# Editing a minibinder against a MarR family regulator

The target is a MarR family DNA-binding transcriptional regulator from Micromonosporaceae, or possibly one domain of it.

Target sequence: MEGTETAERARLRRDLVDLLNTYSSEAQHIGHAFANQHRLHATDMHALLAVMHAERRGEPLTPGRLGEAIGLTSGATTALIDRLERGGHLRRSRESADRRVVHLRYADAGMALALAFFTPLAPRTDEVMAQFGVDELHTIEKFLQGMIGALTAYRDELRQS

Starting minibinder, 63 residues: DLEERLREMLKELEEMMEELMREFRDGKGDDDESSFMALVMMQFIKIFMPMIREELERLEREQ

The two are predicted to dock like this:
């Protein structure tokens, strides 16, 4: 009896760790699938976030300001903007009294593509979570918080060495 | 320094995510386009943060 319970606990411990690693890998694959499907590199994602963030703050970026924000030369920034505009992710807008001033905004086509890709994820994960009671979900939350905390603490120790 | 810039980007993304989550919690639904943009931003942050962490780990291994 006790030896069987100890063996099952050891198996569950291994299985839970393996499942967490698999979950992390699958989440990364979904993100890479979106980026690959739309030919978006990490720098493109950074630029789009910077443009969207500035737009929401009411201070749309110029190309020069975008280049400063993401650490690129003016030539590299222009090439990035051209690529993102061709992909339907950005648009140039002339909103200033000086018509030579160009601002960058997130394009409606890019927003529609992102929404269509990510919106179906929520109901799928909601169906999984609907199989659990509230007390069970609290237990899962406690477990995940504990595991994340252990990893964070170890990373902090490694940085101090 | 690339490593330092990547760490600064992670911190910026975390602050961005907190801001976006606070706005939804406060019920700011005055502009449908703004709400959709916030949702897209949160998804992009979820994609981008692991990419940055993976690149940081790669750079640390190469040193």
């Amino acid at each position: 009896m006790e030896g069987t319970e100890t063996a099952e606990r050891a198996r569950l411990r291994r299985d839970l760790v393996d499942l967490l690693n698999t979950y992390s890998s699958e989440a990364q694959h979904i993100g890479h699938a979106f980026a690959n499907q739309h030919r978006l590199h990490a720098t493109d994602m950074h630029a789009l976030l910077a443009v969207m963030h500035a737009e929401r703050r009411g201070e749309p970026l110029t190309p020069g300001r975008l280049g400063e924000a993401i650490g690129l030369t003016s030539g590299a920034t222009t090439a990035l903007i051209d690529r993102l505009e061709r992909g339907g992710h950005l648009r140039r807008s002339r909103e200033s009294a000086d018509r030579r001033v160009v601002h960058l905004r997130y394009a409606d086509a890019g927003m529609a593509l992102a929404l269509a890709f990510f919106t179906p994820l929520a109901p799928r994960t909601d169906e999984v979570m609907a199989q659990f009671g509230v007390d069970e979900l609290h237990t899962i939350e406690k477990f995940l918080q504990g595991m994340i905390g252990a990893l964070t603490a170890y990373r902090d120790e490694l940085r101090q060495s | 320094d690339l490593e330092e810039r990547l760490r600064e980007m992670l911190k910026e993304l975390e602050e961005m995510m907190e801001e976006l989550m606070r706005e939804f919690r406060d019920g700011k639904g005055d502009d449908d386009e703004s709400s959709f943009m916030a949702l897209v931003m949160m998804q992009f942050i979820k994609i981008f943060m692991p990419m940055i962490r993976e690149e940081l780990e790669r750079l640390e291994r190469e040193q």

The site is mostly helical. Target F34, M45, L48, L49, M52, Y106, M111, A114, L115 and F118 form a largely nonpolar surface, bordered by H46, H53, E55 and R56. The binder lays its second helix across this surface, while its first helix runs along the polar rim.

Every effect described here rests on how a structure prediction model scores the interface, so structures and outcomes alike are computed, not measured. Each mutant is built on and compared with the reference, the best design so far, which at first is the starting sequence.

## The R56 rim and the second helix

The first mutant combines L20F, E33D, I47L and E60Q, and is predicted to diminish binding greatly. In the reference, binder L20 rests against target R56, and binder I47 fits against target G31, F34 and M45. Binder E33 lies near the like-charged target D108, and binder E60 only grazes target R159. The mutant has no reliable modelled placement, so its contacts cannot be read. A bulkier ring at 20 or shifted branching at 47 could spoil the fit, but no edit can be singled out.

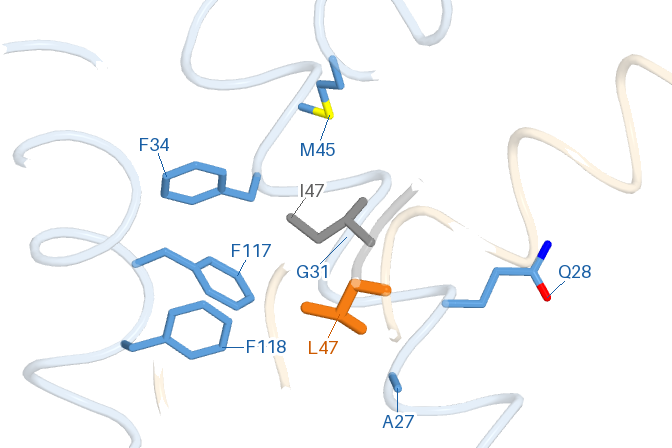
Binder edit I47L, with the old side chain in gray, the new one in orange, and target residues including G31, F34 and M45 in blue. In every panel, a dashed line is a polar contact in that particular model; the text follows the consensus of the predictions, so the two can differ.

Together, L20I, M41Q, R53K and E54N are computed to be unfavorable. Binder M41 normally lies among target L49, M52, H53 and R56, the last of which also meets binder L20. Binder R53 sits near target R155, a pairing of positive charges that lysine would not relieve, and binder E54 has no consistent partner. The mutant's position is uncertain. Trading methionine for a polar amide may cost nonpolar packing, though the other edits could equally contribute.

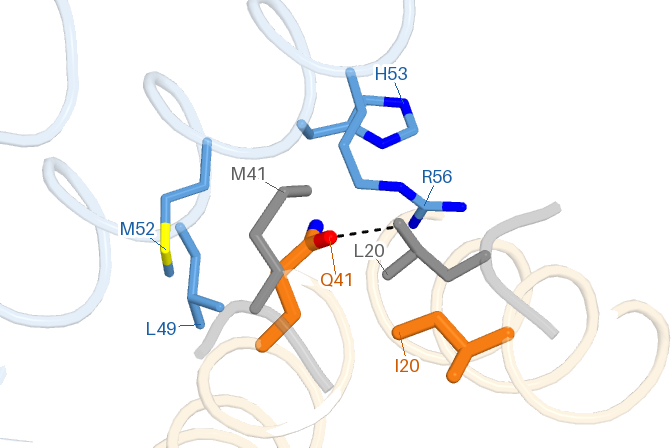
Binder edits M41Q and L20I beside target L49, M52, H53 and R56.

## Around target H46, L49 and H53

L13Y alone leaves predicted binding essentially unchanged. Leucine just brushes target L49, whereas tyrosine lies against both L49 and H46 of the target and hydrogen-bonds to the histidine. The added contacts bring no net gain, perhaps because removing water from the polar groups offsets them. The edit is not kept.

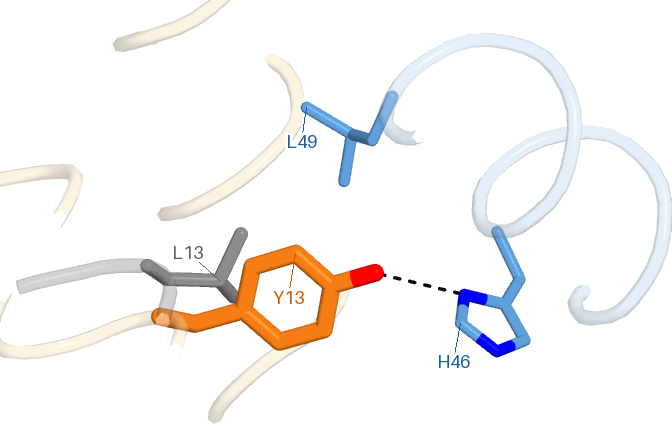
Binder edit L13Y with target H46 and L49.

E12R is computed to be strongly unfavorable. Binder E12, on the first helix, has no persistent contact with the target, yet the arginine mutant loses a well-defined binding mode. Direct contacts do not explain this. The charge reversal might disturb the binder's own helix, or its approach to a site bordered by arginines.

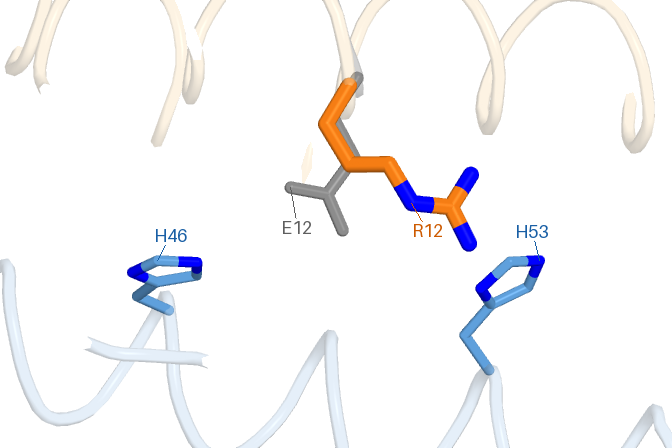
Binder edit E12R, laid onto the reference pose, with target H46 and H53.

A mutant carrying L20K, F44H, I47F and E54Q is predicted to diminish binding sharply. Binder F44 occupies the middle of the nonpolar surface, surrounded by target F34, M45, L48, L49, M52, Y106 and A114. Histidine is smaller and more polar, a plausible mismatch for that pocket. The mutant would also put lysine beside target R56 and a large ring where binder I47 meets target G31. With no dependable pose, these remain candidate causes.

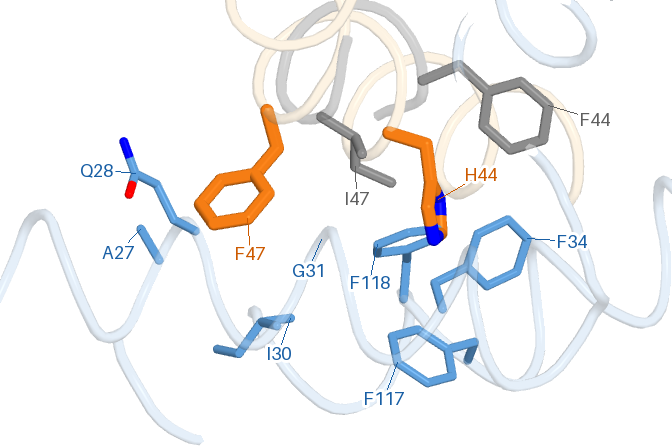
Binder edits F44H and I47F, overlaid on the reference pose, with target residues including G31, F34, F117 and F118.

For I45Y, the computed effect is unfavorable. Binder I45 makes a compact aliphatic contact with target L49, and the tyrosine mutant cannot be placed with confidence. A long aromatic side chain with a polar tip may fit this spot poorly.

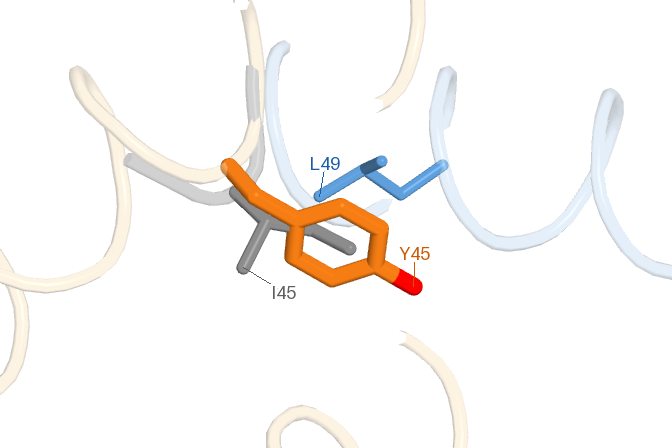
Binder edit I45Y, laid onto the reference pose, next to target L49.

M16H is predicted to diminish binding by a wide margin. The flexible methionine of the first helix leans on target H53, and no trustworthy contacts emerge for its replacement. A shorter, more rigid and more polar side chain probably cannot cover the target's ring in the same way.

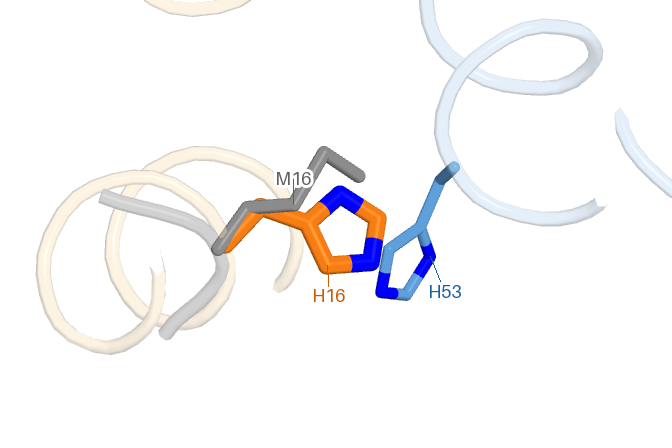
Binder edit M16H, superimposed on the reference pose, with target H53.

At the same position, M16R is computed to be highly unfavorable. Again the methionine's contact with target H53 gives way to an uncertain pose. Arginine has length and flexibility but adds a charge. Read with the histidine result, this suggests that nonpolar character matters at binder position 16.

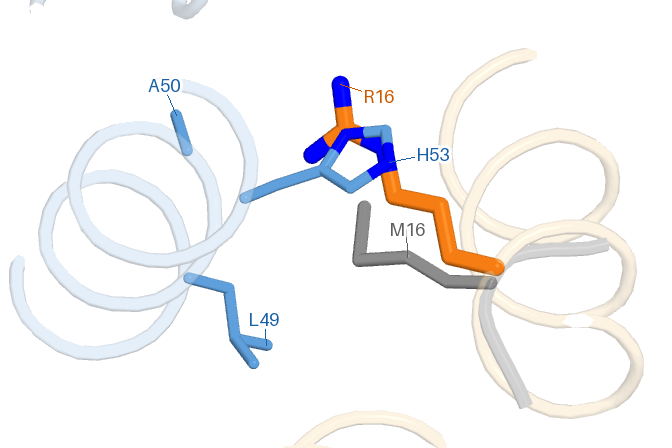
Binder edit M16R, overlaid on the reference pose, with target L49, A50 and H53.

I45K is predicted to diminish binding severely. It replaces the nonpolar partner of target L49 with a charged side chain, and the modelled complex becomes ill-defined. Lysine would be costly to shield from water, which may be why it fares worse than tyrosine. The starting design is still the reference.

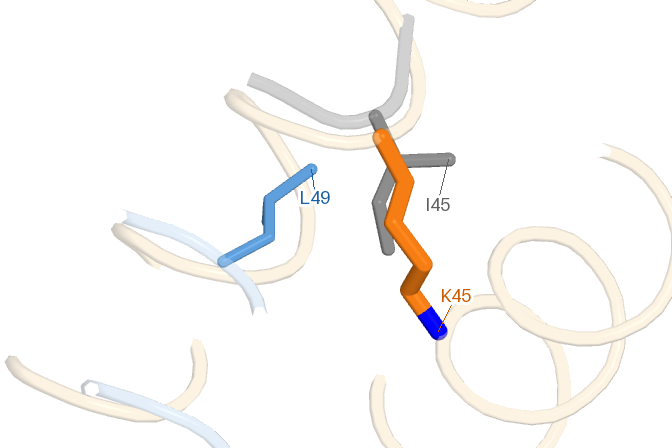
Binder edit I45K, laid onto the reference pose, beside target L49.

## The surface from target F118 to M52

Q43E is computed to be favorable. Both glutamine and glutamate lie against target F118, and no new salt bridge appears, so the contacts do not account for the gain. Because the two side chains are nearly the same shape, a longer-range effect of the negative charge is one possibility. Q43E enters the reference.

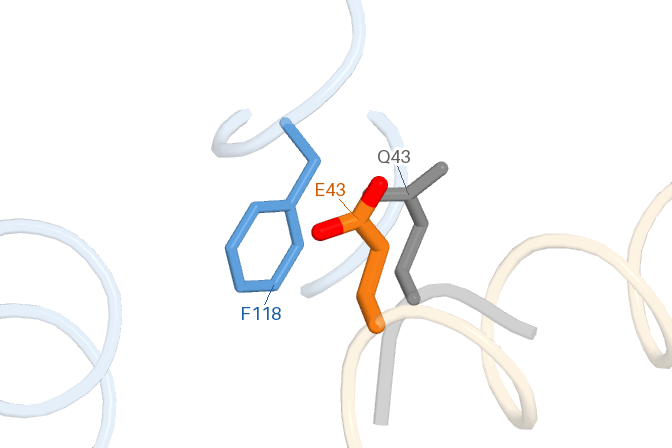
Binder edit Q43E with target F118.

On that background, M37F is predicted to boost binding. In the reference, the methionine touches target M52, R56 and M111. Phenylalanine keeps target M52 and M111, leaves R56, and reaches E55 and Y106. Elsewhere, binder V40 gains contact with target M111, and binder M51 with target M45. Binder S34 loses its hydrogen bonds to target R56, while binder E33 is no longer close to the like charge of target D108. The ring may fill this patch better and reseat the helix enough to outweigh the lost hydrogen bonds. M37F is carried forward.

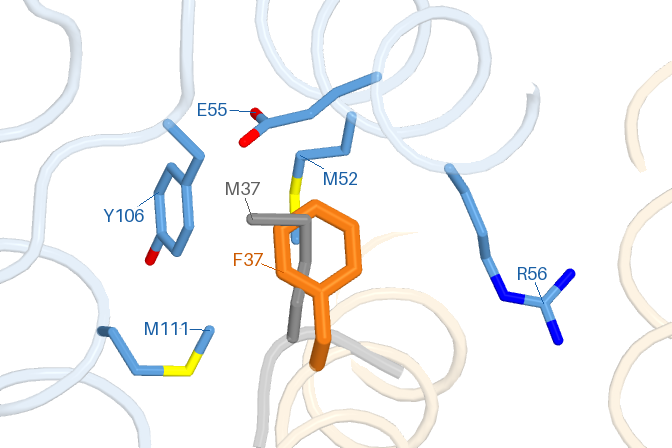
Binder edit M37F among target M52, E55, R56, Y106 and M111.

## The target helix bearing H46 and L49

The edit I45V is computed to be very unfavorable. Valine is just one carbon shorter than the isoleucine that touches target L49, yet the mutant has no convincing placement. Since tyrosine and lysine also do poorly, binder position 45 seems to need isoleucine's particular reach and shape as well as a nonpolar surface.

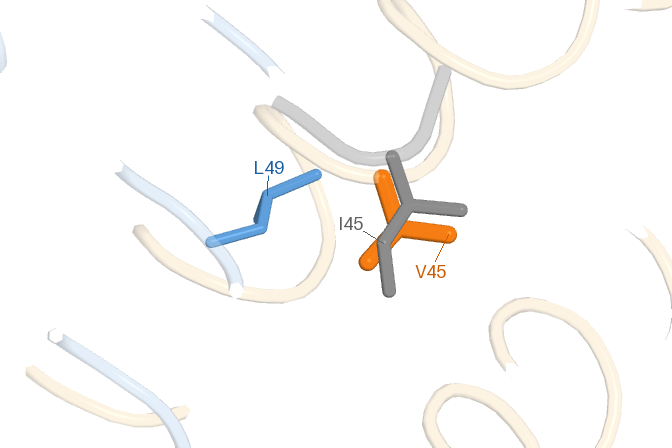
Binder edit I45V next to target L49.

F48Y is predicted to boost binding. The ring retains its packing against target A42, M45, H46 and L49, and the new hydroxyl hydrogen-bonds to H46. Binder V40 loses its contact with target M111. The likely benefit is a polar bond added to a ring that is already well seated. L13Y reaches the same histidine without a gain, so the position supplying the bond appears to matter. The reference now holds Q43E, M37F and F48Y.

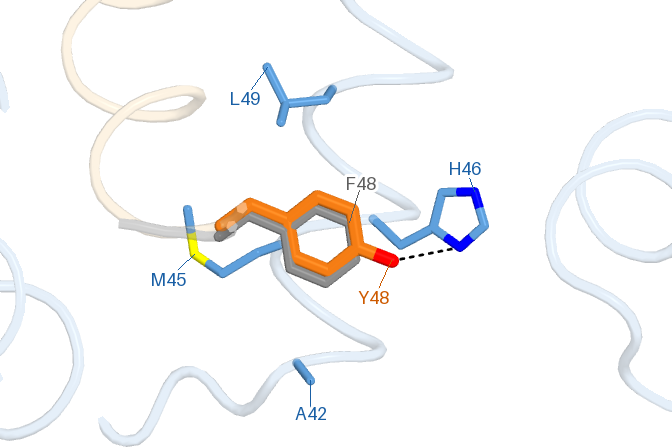
Binder edit F48Y with target A42, M45, H46 and L49.

## Target M52 and the polar edges

The combination of L13Y, E19I, F37L and I45V is computed to be strongly unfavorable. In the reference, binder L13 and E19 only skim target L49 and R56, respectively, while binder F37 covers target M52, E55, Y106 and M111. The mutant's contacts are too uncertain to describe. I45V, which shortens a partner of target L49, causes a large predicted loss by itself and could suffice here, so the cost of removing the ring at 37 is unknown.

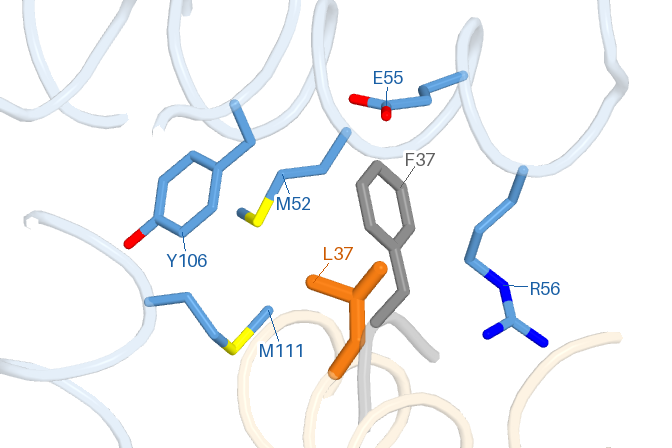
Binder edit F37L with target M52, E55, R56, Y106 and M111.

F36Y, F37Y, L39V and E43D are jointly predicted to diminish binding greatly. Binder Y36 still meets target L115, and binder D43 still meets target F118. Binder Y37 keeps the packing with target M52, Y106 and M111, and forms hydrogen bonds to target E55 and the M52 backbone. Binder V39 loses leucine's glancing contact with target L115 and T119. These contacts do not explain so large a drop. Partly buried hydroxyls, or the weaker helix-forming tendency of valine and aspartate, may be responsible. The reference stays as it is.

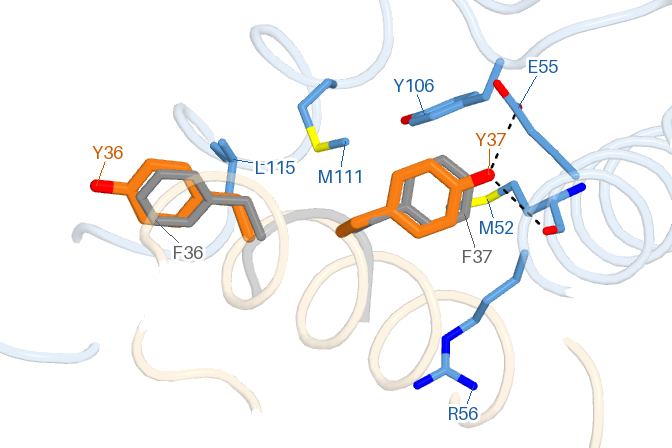
Binder edits F37Y and F36Y with target residues including M52, E55, Y106, M111 and L115.

A mutant with K11R, E15D, M41E and P50G is computed to be favorable. Binder M41 touches target M52 and H53 in the reference; glutamate keeps M52, gives up H53 and forms a salt bridge with target R56. Binder positions 11 and 15 previously lack stable partners, but D15 now pairs with target R159, which binder R11 just reaches. Binder P50 rests on target Q28, whereas glycine only grazes target Q28 and H32. In addition, binder M51 gains contact with target H41, and binder E54 hydrogen-bonds to target H32. The salt bridges may help, as may removing a proline from within a helix, but their shares cannot be separated. All four edits are kept.

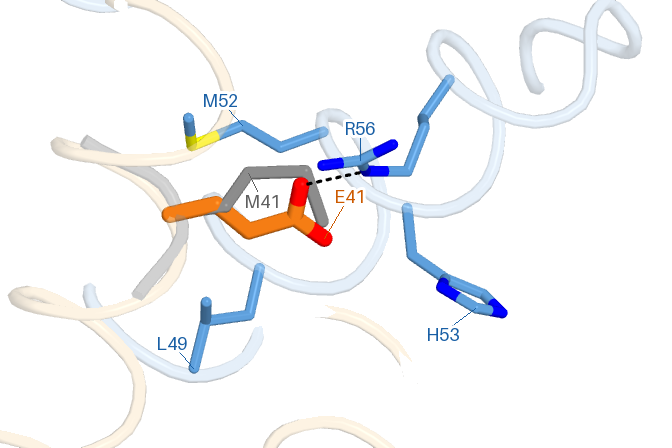
Binder edit M41E with target L49, M52, H53 and R56.

## The interface as a whole

The best design carries K11R, E15D, M37F, M41E, Q43E, F48Y and P50G. Together these edits are predicted to boost binding greatly over the start, and the interface is modelled with confidence.

Final sequence: DLEERLREMLRELEDMMEELMREFRDGKGDDDESSFFALVEMEFIKIYMGMIREELERLEREQ

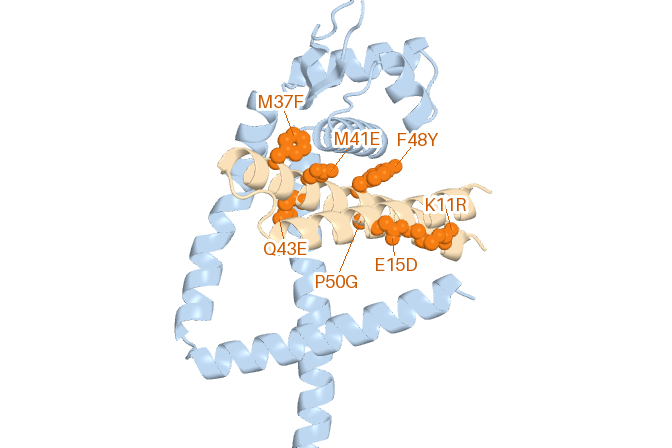
The whole final complex, with the target in pale blue, the binder in pale orange, and side chains that differ from the start as orange spheres.

The predictions favor a helix that presents a closely fitted nonpolar face to this target. Binder F44 sits at its center, flanked by F36, V40, I47 and M51, although no single edit tests these positions. Single edits do support phenylalanine at 37 against target M52, Y106 and M111, tyrosine at 48 bonded to target H46, and isoleucine at 45 against target L49. On the first helix, they support methionine at 16 against target H53.

Around that core, the predictions favor acidic side chains. In the final model, binder E23 and E41 pair with target R56, binder E14 with target R155 and R159, and binder D15 with target R159. Glutamate is also preferred to glutamine at binder position 43 and to arginine at 12, without an evident charged partner.

The predictions argue against positive charge at binder positions 12, 16 and 45, histidine at 16, and either shrinking or enlarging I45. Extra hydrogen bonds do not guarantee a computed gain; the one that accompanies a gain from a single edit comes from a ring that already fits its site.